# Substitutions in a Minibinder Against a Neptunomonas ABM Domain-Containing Protein

The target was an ABM domain-containing protein from Neptunomonas.

Target sequence: MTGVVEVVTFRLAEGFTEMDVAKTCEGINTLLETQAGFQYRSQSHDGKGNWFDIIYWENMQAAHAGSAVFMEHPAGKALCTLIDENTCVVRHMPVLTSTMACEASNQSA

Starting minibinder: GKEKLEKARKAYLEALPLVVEYFEKRGYDVSLAPDAKEALEKAKTPEELKLAIAAFVYSIPDVTLAEGKKAWESVEEFVEKAVS

In silico complex, binder last:
Amino acid sequence: MTGVVEVVTFRLAEGFTEMDVAKTCEGINTLLETQAGFQYRSQSHDGKGNWFDIIYWENMQAAHAGSAVFMEHPAGKALCTLIDENTCVVRHMPVLTSTMACEASNQSA
Amino acid sequence: GKEKLEKARKAYLEALPLVVEYFEKRGYDVSLAPDAKEALEKAKTPEELKLAIAAFVYSIPDVTLAEGKKAWESVEEFVEKAVS
Repeated sequence: MTGVVEVVTFRLAEGFTEMDVAKTCEGINTLLETQAGFQYRSQSHDGKGNWFDIIYWENMQAAHAGSAVFMEHPAGKALCTLIDENTCVVRHMPVLTSTMACEASNQSA
Repeated sequence: GKEKLEKARKAYLEALPLVVEYFEKRGYDVSLAPDAKEALEKAKTPEELKLAIAAFVYSIPDVTLAEGKKAWESVEEFVEKAVS
């Protein structure tokens, strides 16, 4: 697999909660599904206020272009307004190996 | 028009090395700079120029969103003045 993983880490700005972040998910997922080379997104936190947004792309160019579009798009800006900007950093890295359990035809179970 | 596009391209190409120097001096990995320059040279619309710089600034490893936005805004102000 020659893909790229994007890892964004951040903390929320004061006054925002997990519920506020959850409200941004549908818009961001809709945006990402339109981006060339987008493969997968997972967002999580460690229960200690540290958030992790992990995104897989087909290649480095797609990842960089996707980040640029995200920052300029209203769906991306909606999440960015919740983030403490001094804590948010990104890395893009080639995927060296990957393995995924098969989730064939049953997506709701 | 095309004349405004070339003015903008020239302004972005002038701004890029300044942004590169700013982050490189602070220890950041600016190895994407050649790709950004190539994207600026190949861009065919003002939006493509804008996205080329955004892709560079927002993809520098470990630069905070706050610093990335500040650098982005500084470049955009420079370009707006250069083409107005």

All structures and binding outcomes described here were predicted by computer rather than measured.

## L51Y+A55R+Y58N+V63T

The mutant L51Y+A55R+Y58N+V63T scored far below the starting design, which remained the incumbent. Three of the replaced residues lay on binder helix 3, where Leu51 had rested on target Ala68 and Val69, Ala55 on target His64, and Tyr58 on target Met71. The binder's Val63, in the following loop, had only grazed the target. No reliable complex emerged, perhaps because two side chains grew in a close-fitting patch while the ring covering Met71 was removed.

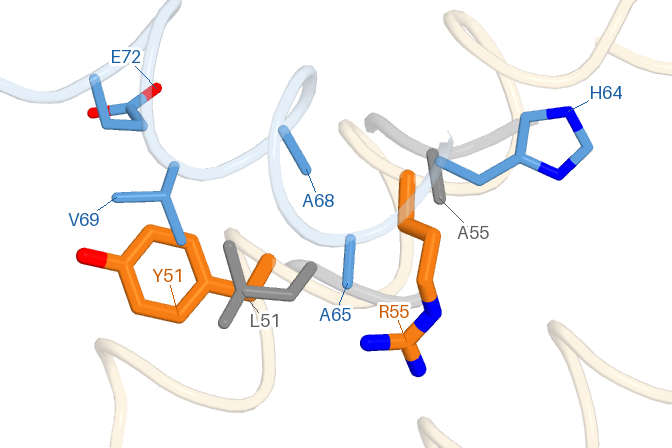
L51Y and A55R near target His64, Ala68 and Val69, with old side chains in gray, new ones in orange and target residues in blue. Here and below, any dashes link polar atoms that lie close in one sampled model; the text goes by what most predictions agree on, which may be fewer bonds.

## K50R+P61I

K50R+P61I also underperformed in silico by a wide margin. Binder Lys50 had made only glancing contact with target Glu72, as had binder Pro61 with target Val90 and Arg91. Such light contacts did not explain why the mutant could not be placed with confidence. Proline restricts the backbone, so its removal may have loosened the loop between binder helices 3 and 4.

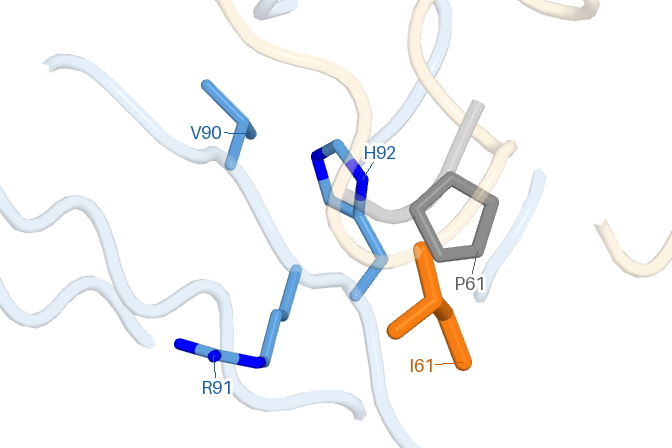
P61I beside target Val90, Arg91 and His92.

## K50Q+Y58A+A66S+K69E

With K50Q+Y58A+A66S+K69E, the design scored far below the incumbent. On binder helix 4, Ala66 had formed a backbone hydrogen bond with target Glu85, and Lys69 a salt bridge with the same residue. The mutant had no dependable binding geometry. Reversing the charge beside Glu85 and removing the ring from target Met71 were both plausible causes, but their effects could not be separated.

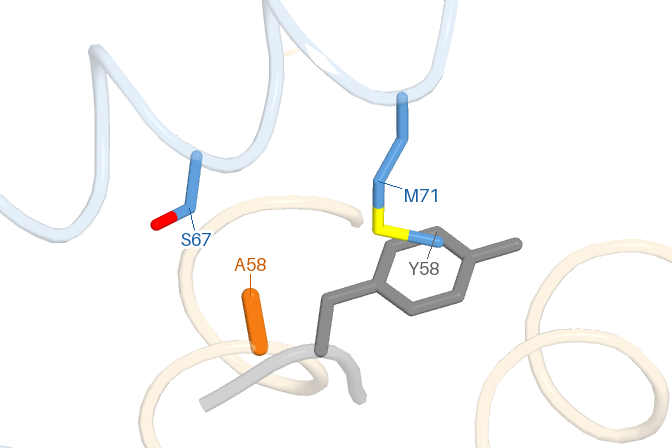
Y58A with target Ser67 and Met71.

## L51E+Y58N+P61N+L65R

The polar set L51E+Y58N+P61N+L65R underperformed the incumbent in silico. Binder Leu65 had nestled among target Met71, Cys80, Glu85 and Cys88, forming backbone hydrogen bonds with the last two. Arginine there lost Met71, Cys80 and the hydrogen bond to Glu85, while binder Glu51 and Asn58 found no lasting partners. Binder Asn61 gained contact with target Arg91 and a hydrogen bond to the backbone of target His92, apparently too little to repay the lost nonpolar packing.

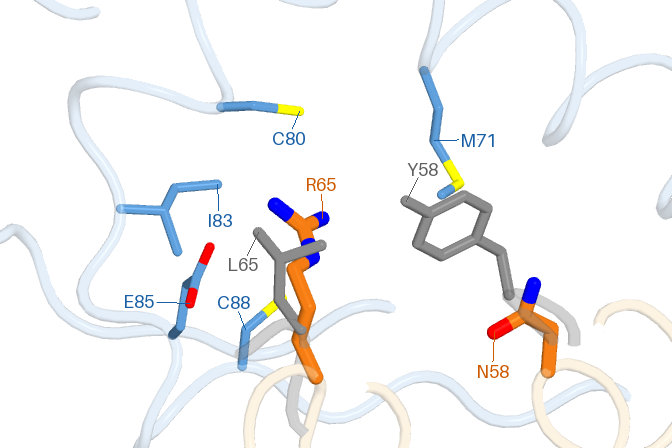
L65R and Y58N among target Met71, Cys80, Glu85 and Cys88.

## L51M+Y58E

L51M+Y58E scored far below the incumbent and yielded no trustworthy complex. Methionine preserved the nonpolar character of binder position 51, which had faced target Ala68 and Val69. Glutamate at binder position 58 was the sharper chemical change, since the thioether of target Met71 offers a carboxylate little compensation for lost water. That made Y58E the likelier cause, though it was not tested alone.

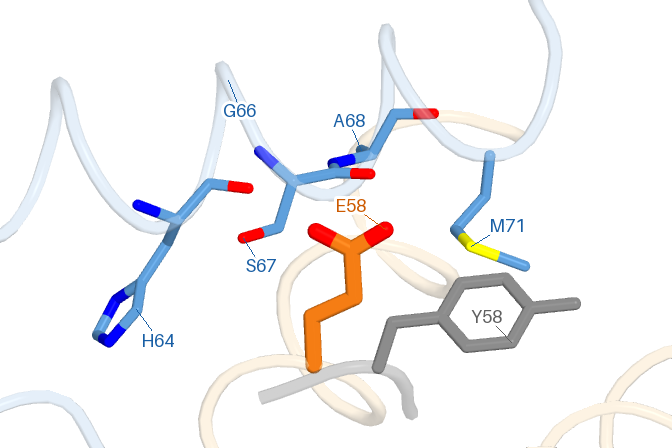
Y58E, laid onto the incumbent's pose, near target His64, Ala68 and Met71.

## S59Q+L65I

The pair S59Q+L65I underperformed heavily in silico. Binder Ser59 had sat against target His64, and binder Leu65 had reached target Met71 and Cys80, but the mutant's placement was uncertain. Isoleucine matches leucine in size yet branches closer to the backbone, so the site may have been sensitive to shape as well as hydrophobicity. The longer glutamine could also have contributed.

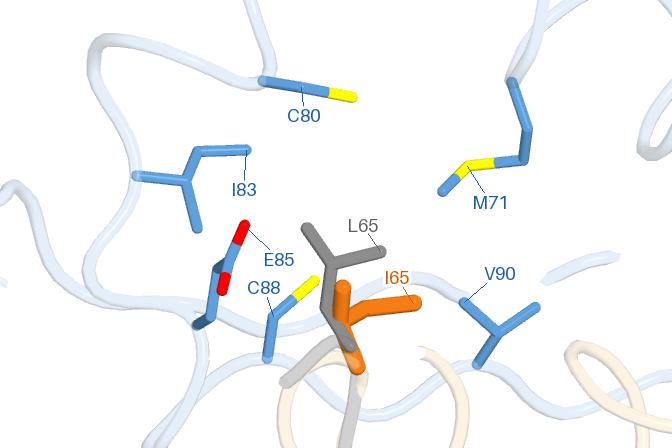
L65I amid target Met71, Cys80, Glu85 and Cys88.

## Y58I+S59E

Y58I+S59E scored below the incumbent. Binder Glu59 gained hydrogen bonds to target His64 and His92, but binder Ile58 lay against target Val90 instead of Met71. Binder Leu51 moved from target Ala68 and Val69 to Ala65, and binder Leu32 lost its contact with target His64. The binder seemed to have shifted into an arrangement whose new hydrogen bonds did not make up for the original packing.

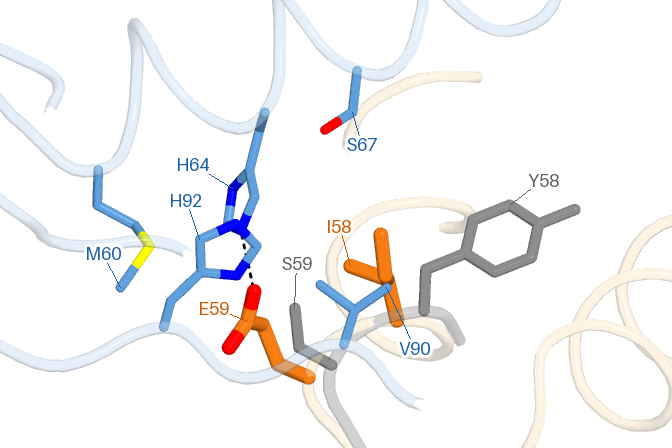
S59E and Y58I near target His64, Val90 and His92, with the old binder laid onto the new pose.

## L32Q+Y58H+P61I+A66I

The combination L32Q+Y58H+P61I+A66I scored far below the incumbent, with no well-defined complex. The binder residues that had met target His64 and Met71, at positions 32 and 58, both became more polar. The binder also lost Pro61 and acquired a branched side chain where Ala66 had fitted against target Glu85 and Asn86. Any of these could have been damaging.

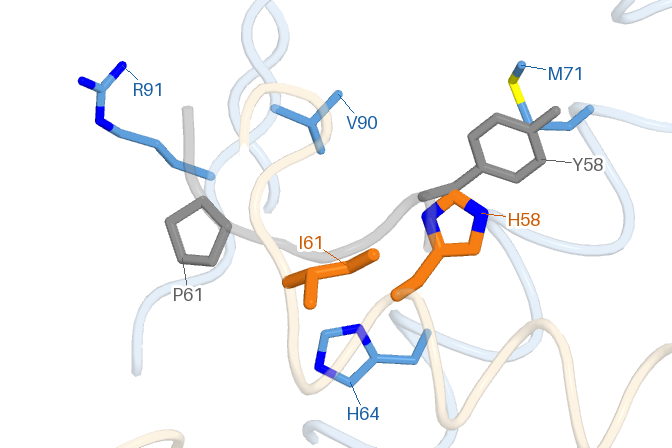
Y58H and P61I with target His64, Met71, Val90 and Arg91.

## A55Y+W72Y

A55Y+W72Y underperformed in silico, leaving the starting design in place. Binder Tyr55 kept the alanine's contact with target His64 and added Ala65. Binder Tyr72 hydrogen-bonded to target Glu72, which the tryptophan had scarcely reached, and binder Ser59 gained a hydrogen bond to His64. These gains did not explain the result: a richer set of contacts was no guarantee of better predicted binding.

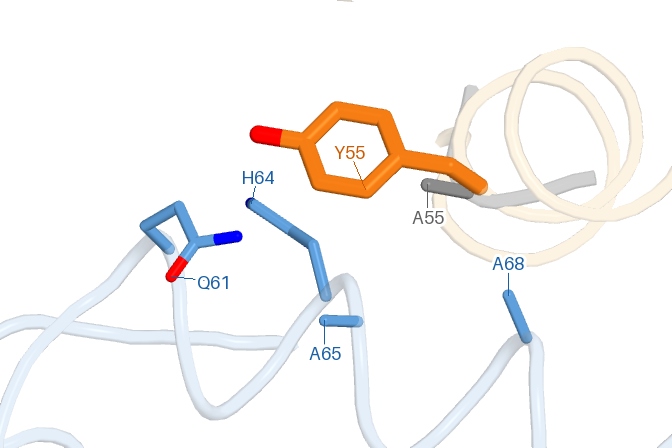
A55Y beside target Gln61, His64, Ala65 and Ala68.

## L32D+V63A

L32D+V63A outperformed the starting design in silico and became the incumbent. Both substitutions lay in binder loops. Asp32 only brushed target His64, on which the leucine had rested, while Ala63 remained in faint contact with target Cys88 and Val89 and now also skimmed Val90. The contacts offered no clear reason for the gain. A smaller residue at position 63 may have let the loop settle along the target strand, but neither substitution could be credited alone.

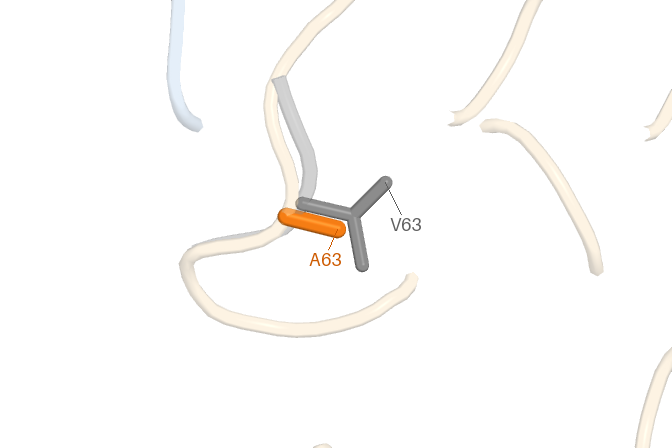
V63A on the binder, with no target residue near enough to be drawn.

## A54M+Y58F

Added to that design, A54M+Y58F scored above it and was carried forward. Binder Met54 retained the alanine's contact with target Ala68 and extended to Glu72. Binder Phe58 still covered target Met71, so that contact did not require the tyrosine hydroxyl. A broader nonpolar face on helix 3 probably helped, even though binder Glu47 now lay near the like charge of target Glu72.

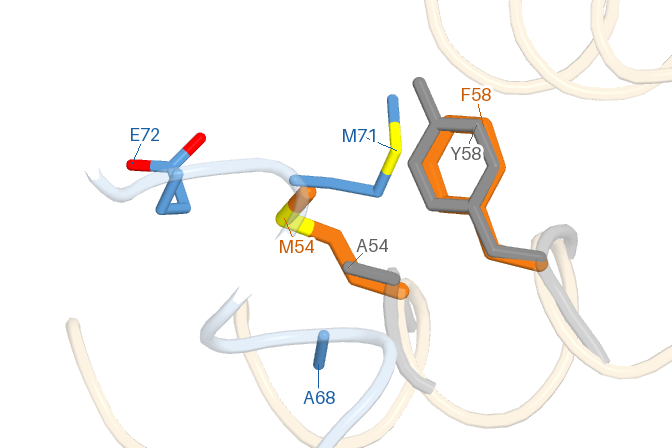
A54M and Y58F facing target Ala68, Met71 and Glu72.

## I60R+D62G+G68M+F78K

The mutant I60R+D62G+G68M+F78K outperformed the incumbent in silico, and all four substitutions were kept. Binder Gly62 gave up the aspartate's packing and salt bridge with target Arg91 but preserved the backbone hydrogen bond to target Val90. On binder helix 4, Met68 reached Val90, where glycine had offered no side chain. Binder Arg60, like the isoleucine before it, hardly touched Val90, and position 78 made no steady contact in either form. The new nonpolar packing was a plausible, unisolated source of the gain, and the salt bridge was dispensable in this combination.

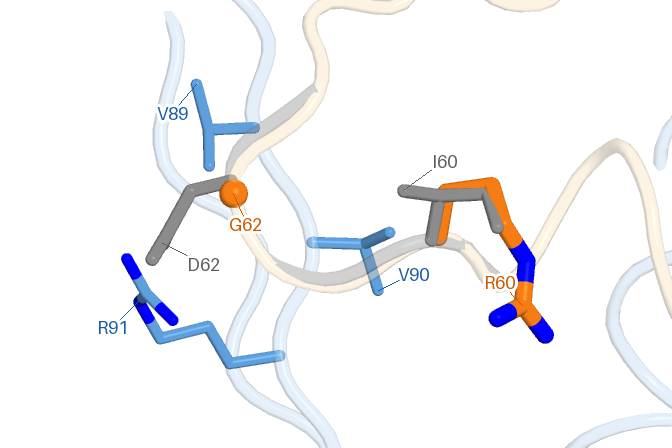
D62G and I60R alongside target Val89, Val90 and Arg91.

## L51W+A63Y

L51W+A63Y scored far below the new incumbent. Large aromatic groups replaced binder Leu51, which had fitted against target Ala68 and Val69, and binder Ala63, which had skirted target Cys88 to Val90. No convincing bound arrangement was found. Crowding at either site may have prevented the neighboring contacts from forming.

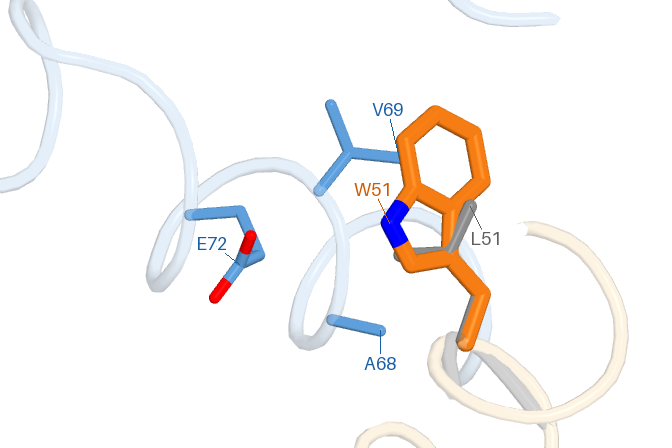
L51W, superimposed on the incumbent's pose, near target Ala68, Val69 and Glu72.

## L51I+A63D

At the same positions, L51I+A63D also underperformed greatly in silico. Binder Ile51 still met target Ala68 and Val69 and added Ala65, while binder Asp63 kept the alanine's marginal contacts. So little change did not account for so large a loss. Possible costs included partial burial of an unpaired carboxylate beside the target strand and the lower helix propensity of isoleucine.

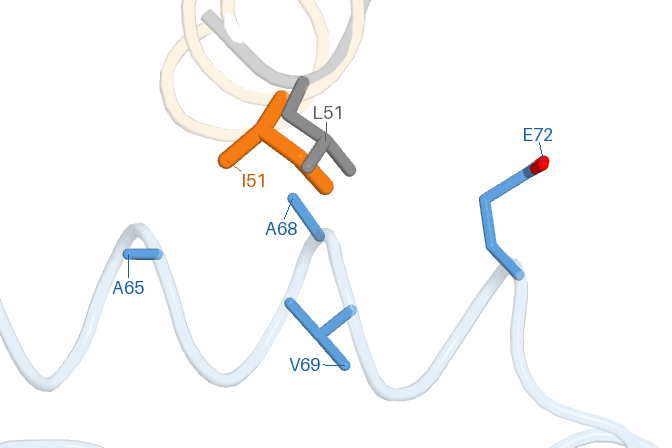
L51I next to target Ala65, Ala68, Val69 and Glu72.

## F58L+M68K

F58L+M68K scored far below the incumbent, and its position on the target could not be established. Binder Phe58 had covered target Met71, and binder Met68 had lain on target Val90. Leucine offered less surface than the ring, and lysine brought a charge to a nonpolar partner, so two hydrophobic contacts were probably weakened together.

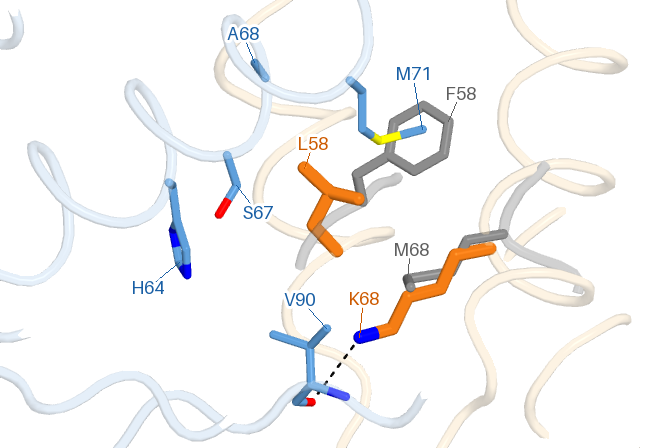
F58L and M68K with target His64, Ala68, Met71 and Val90.

## M54K+S74E

M54K+S74E underperformed in silico and was not retained. In the incumbent, binder Met54 touched target Met71 as well as Ala68 and Glu72. Lysine kept the latter two and formed a salt bridge with Glu72, but lost Met71. Binder position 74 had no steady contact before or after. The ion pair seemed a poor exchange for nonpolar packing, although an indirect effect of S74E could not be excluded.

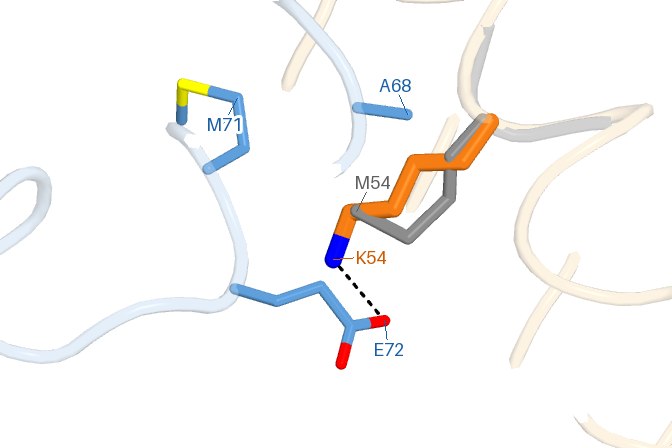
M54K opposite target Ala68, Met71 and Glu72.

## L32D+A54M+Y58F+I60R+D62G+V63A+G68M+F78K

The best design combined these eight substitutions, scored far above the starting design and had a confidently predicted interface.

Final sequence: GKEKLEKARKAYLEALPLVVEYFEKRGYDVSDAPDAKEALEKAKTPEELKLAIMAFVFSRPGATLAEMKKAWESVEEKVEKAVS

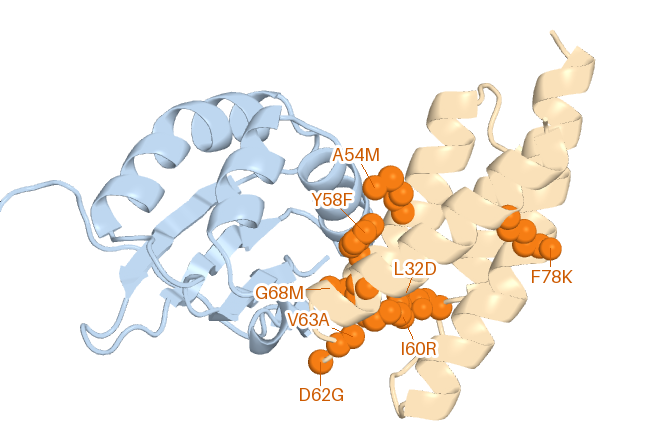
The final complex, with the target in pale blue, the binder in pale orange and side chains that differ from the start as orange spheres.

## What the predictions favored

The predictions favored a largely nonpolar face on binder helix 3: leucine at position 51 against target Ala68 and Val69, methionine at 54 across target Ala68, Met71 and Glu72, and a six-membered aromatic ring at 58 on Met71. Small binder residues, Ala55 and Ser59, suited target His64.

The following loop and helix 4 supplied backbone hydrogen bonds, from binder Gly62 to target Val90, binder Leu65 to target Glu85 and Cys88, and binder Ala66 to Glu85. The Leu65 side chain also met target Met71, and binder Met68 covered target Val90. The favored loop kept Pro61 and a small, neutral residue at 63. Binder Lys50 and Lys69 completed the interface with salt bridges to target Glu72 and Glu85, respectively.

The changes to avoid were charged or strongly polar side chains at binder positions 51, 54, 58, 65 and 68, large ones at 51, 55 and 63, and even isoleucine in place of Leu51 or Leu65. Because every mutant carried several substitutions, these preferences remained inferences. Across the series, new hydrogen bonds or salt bridges did not improve predicted binding when packing against target Met71 was lost in exchange.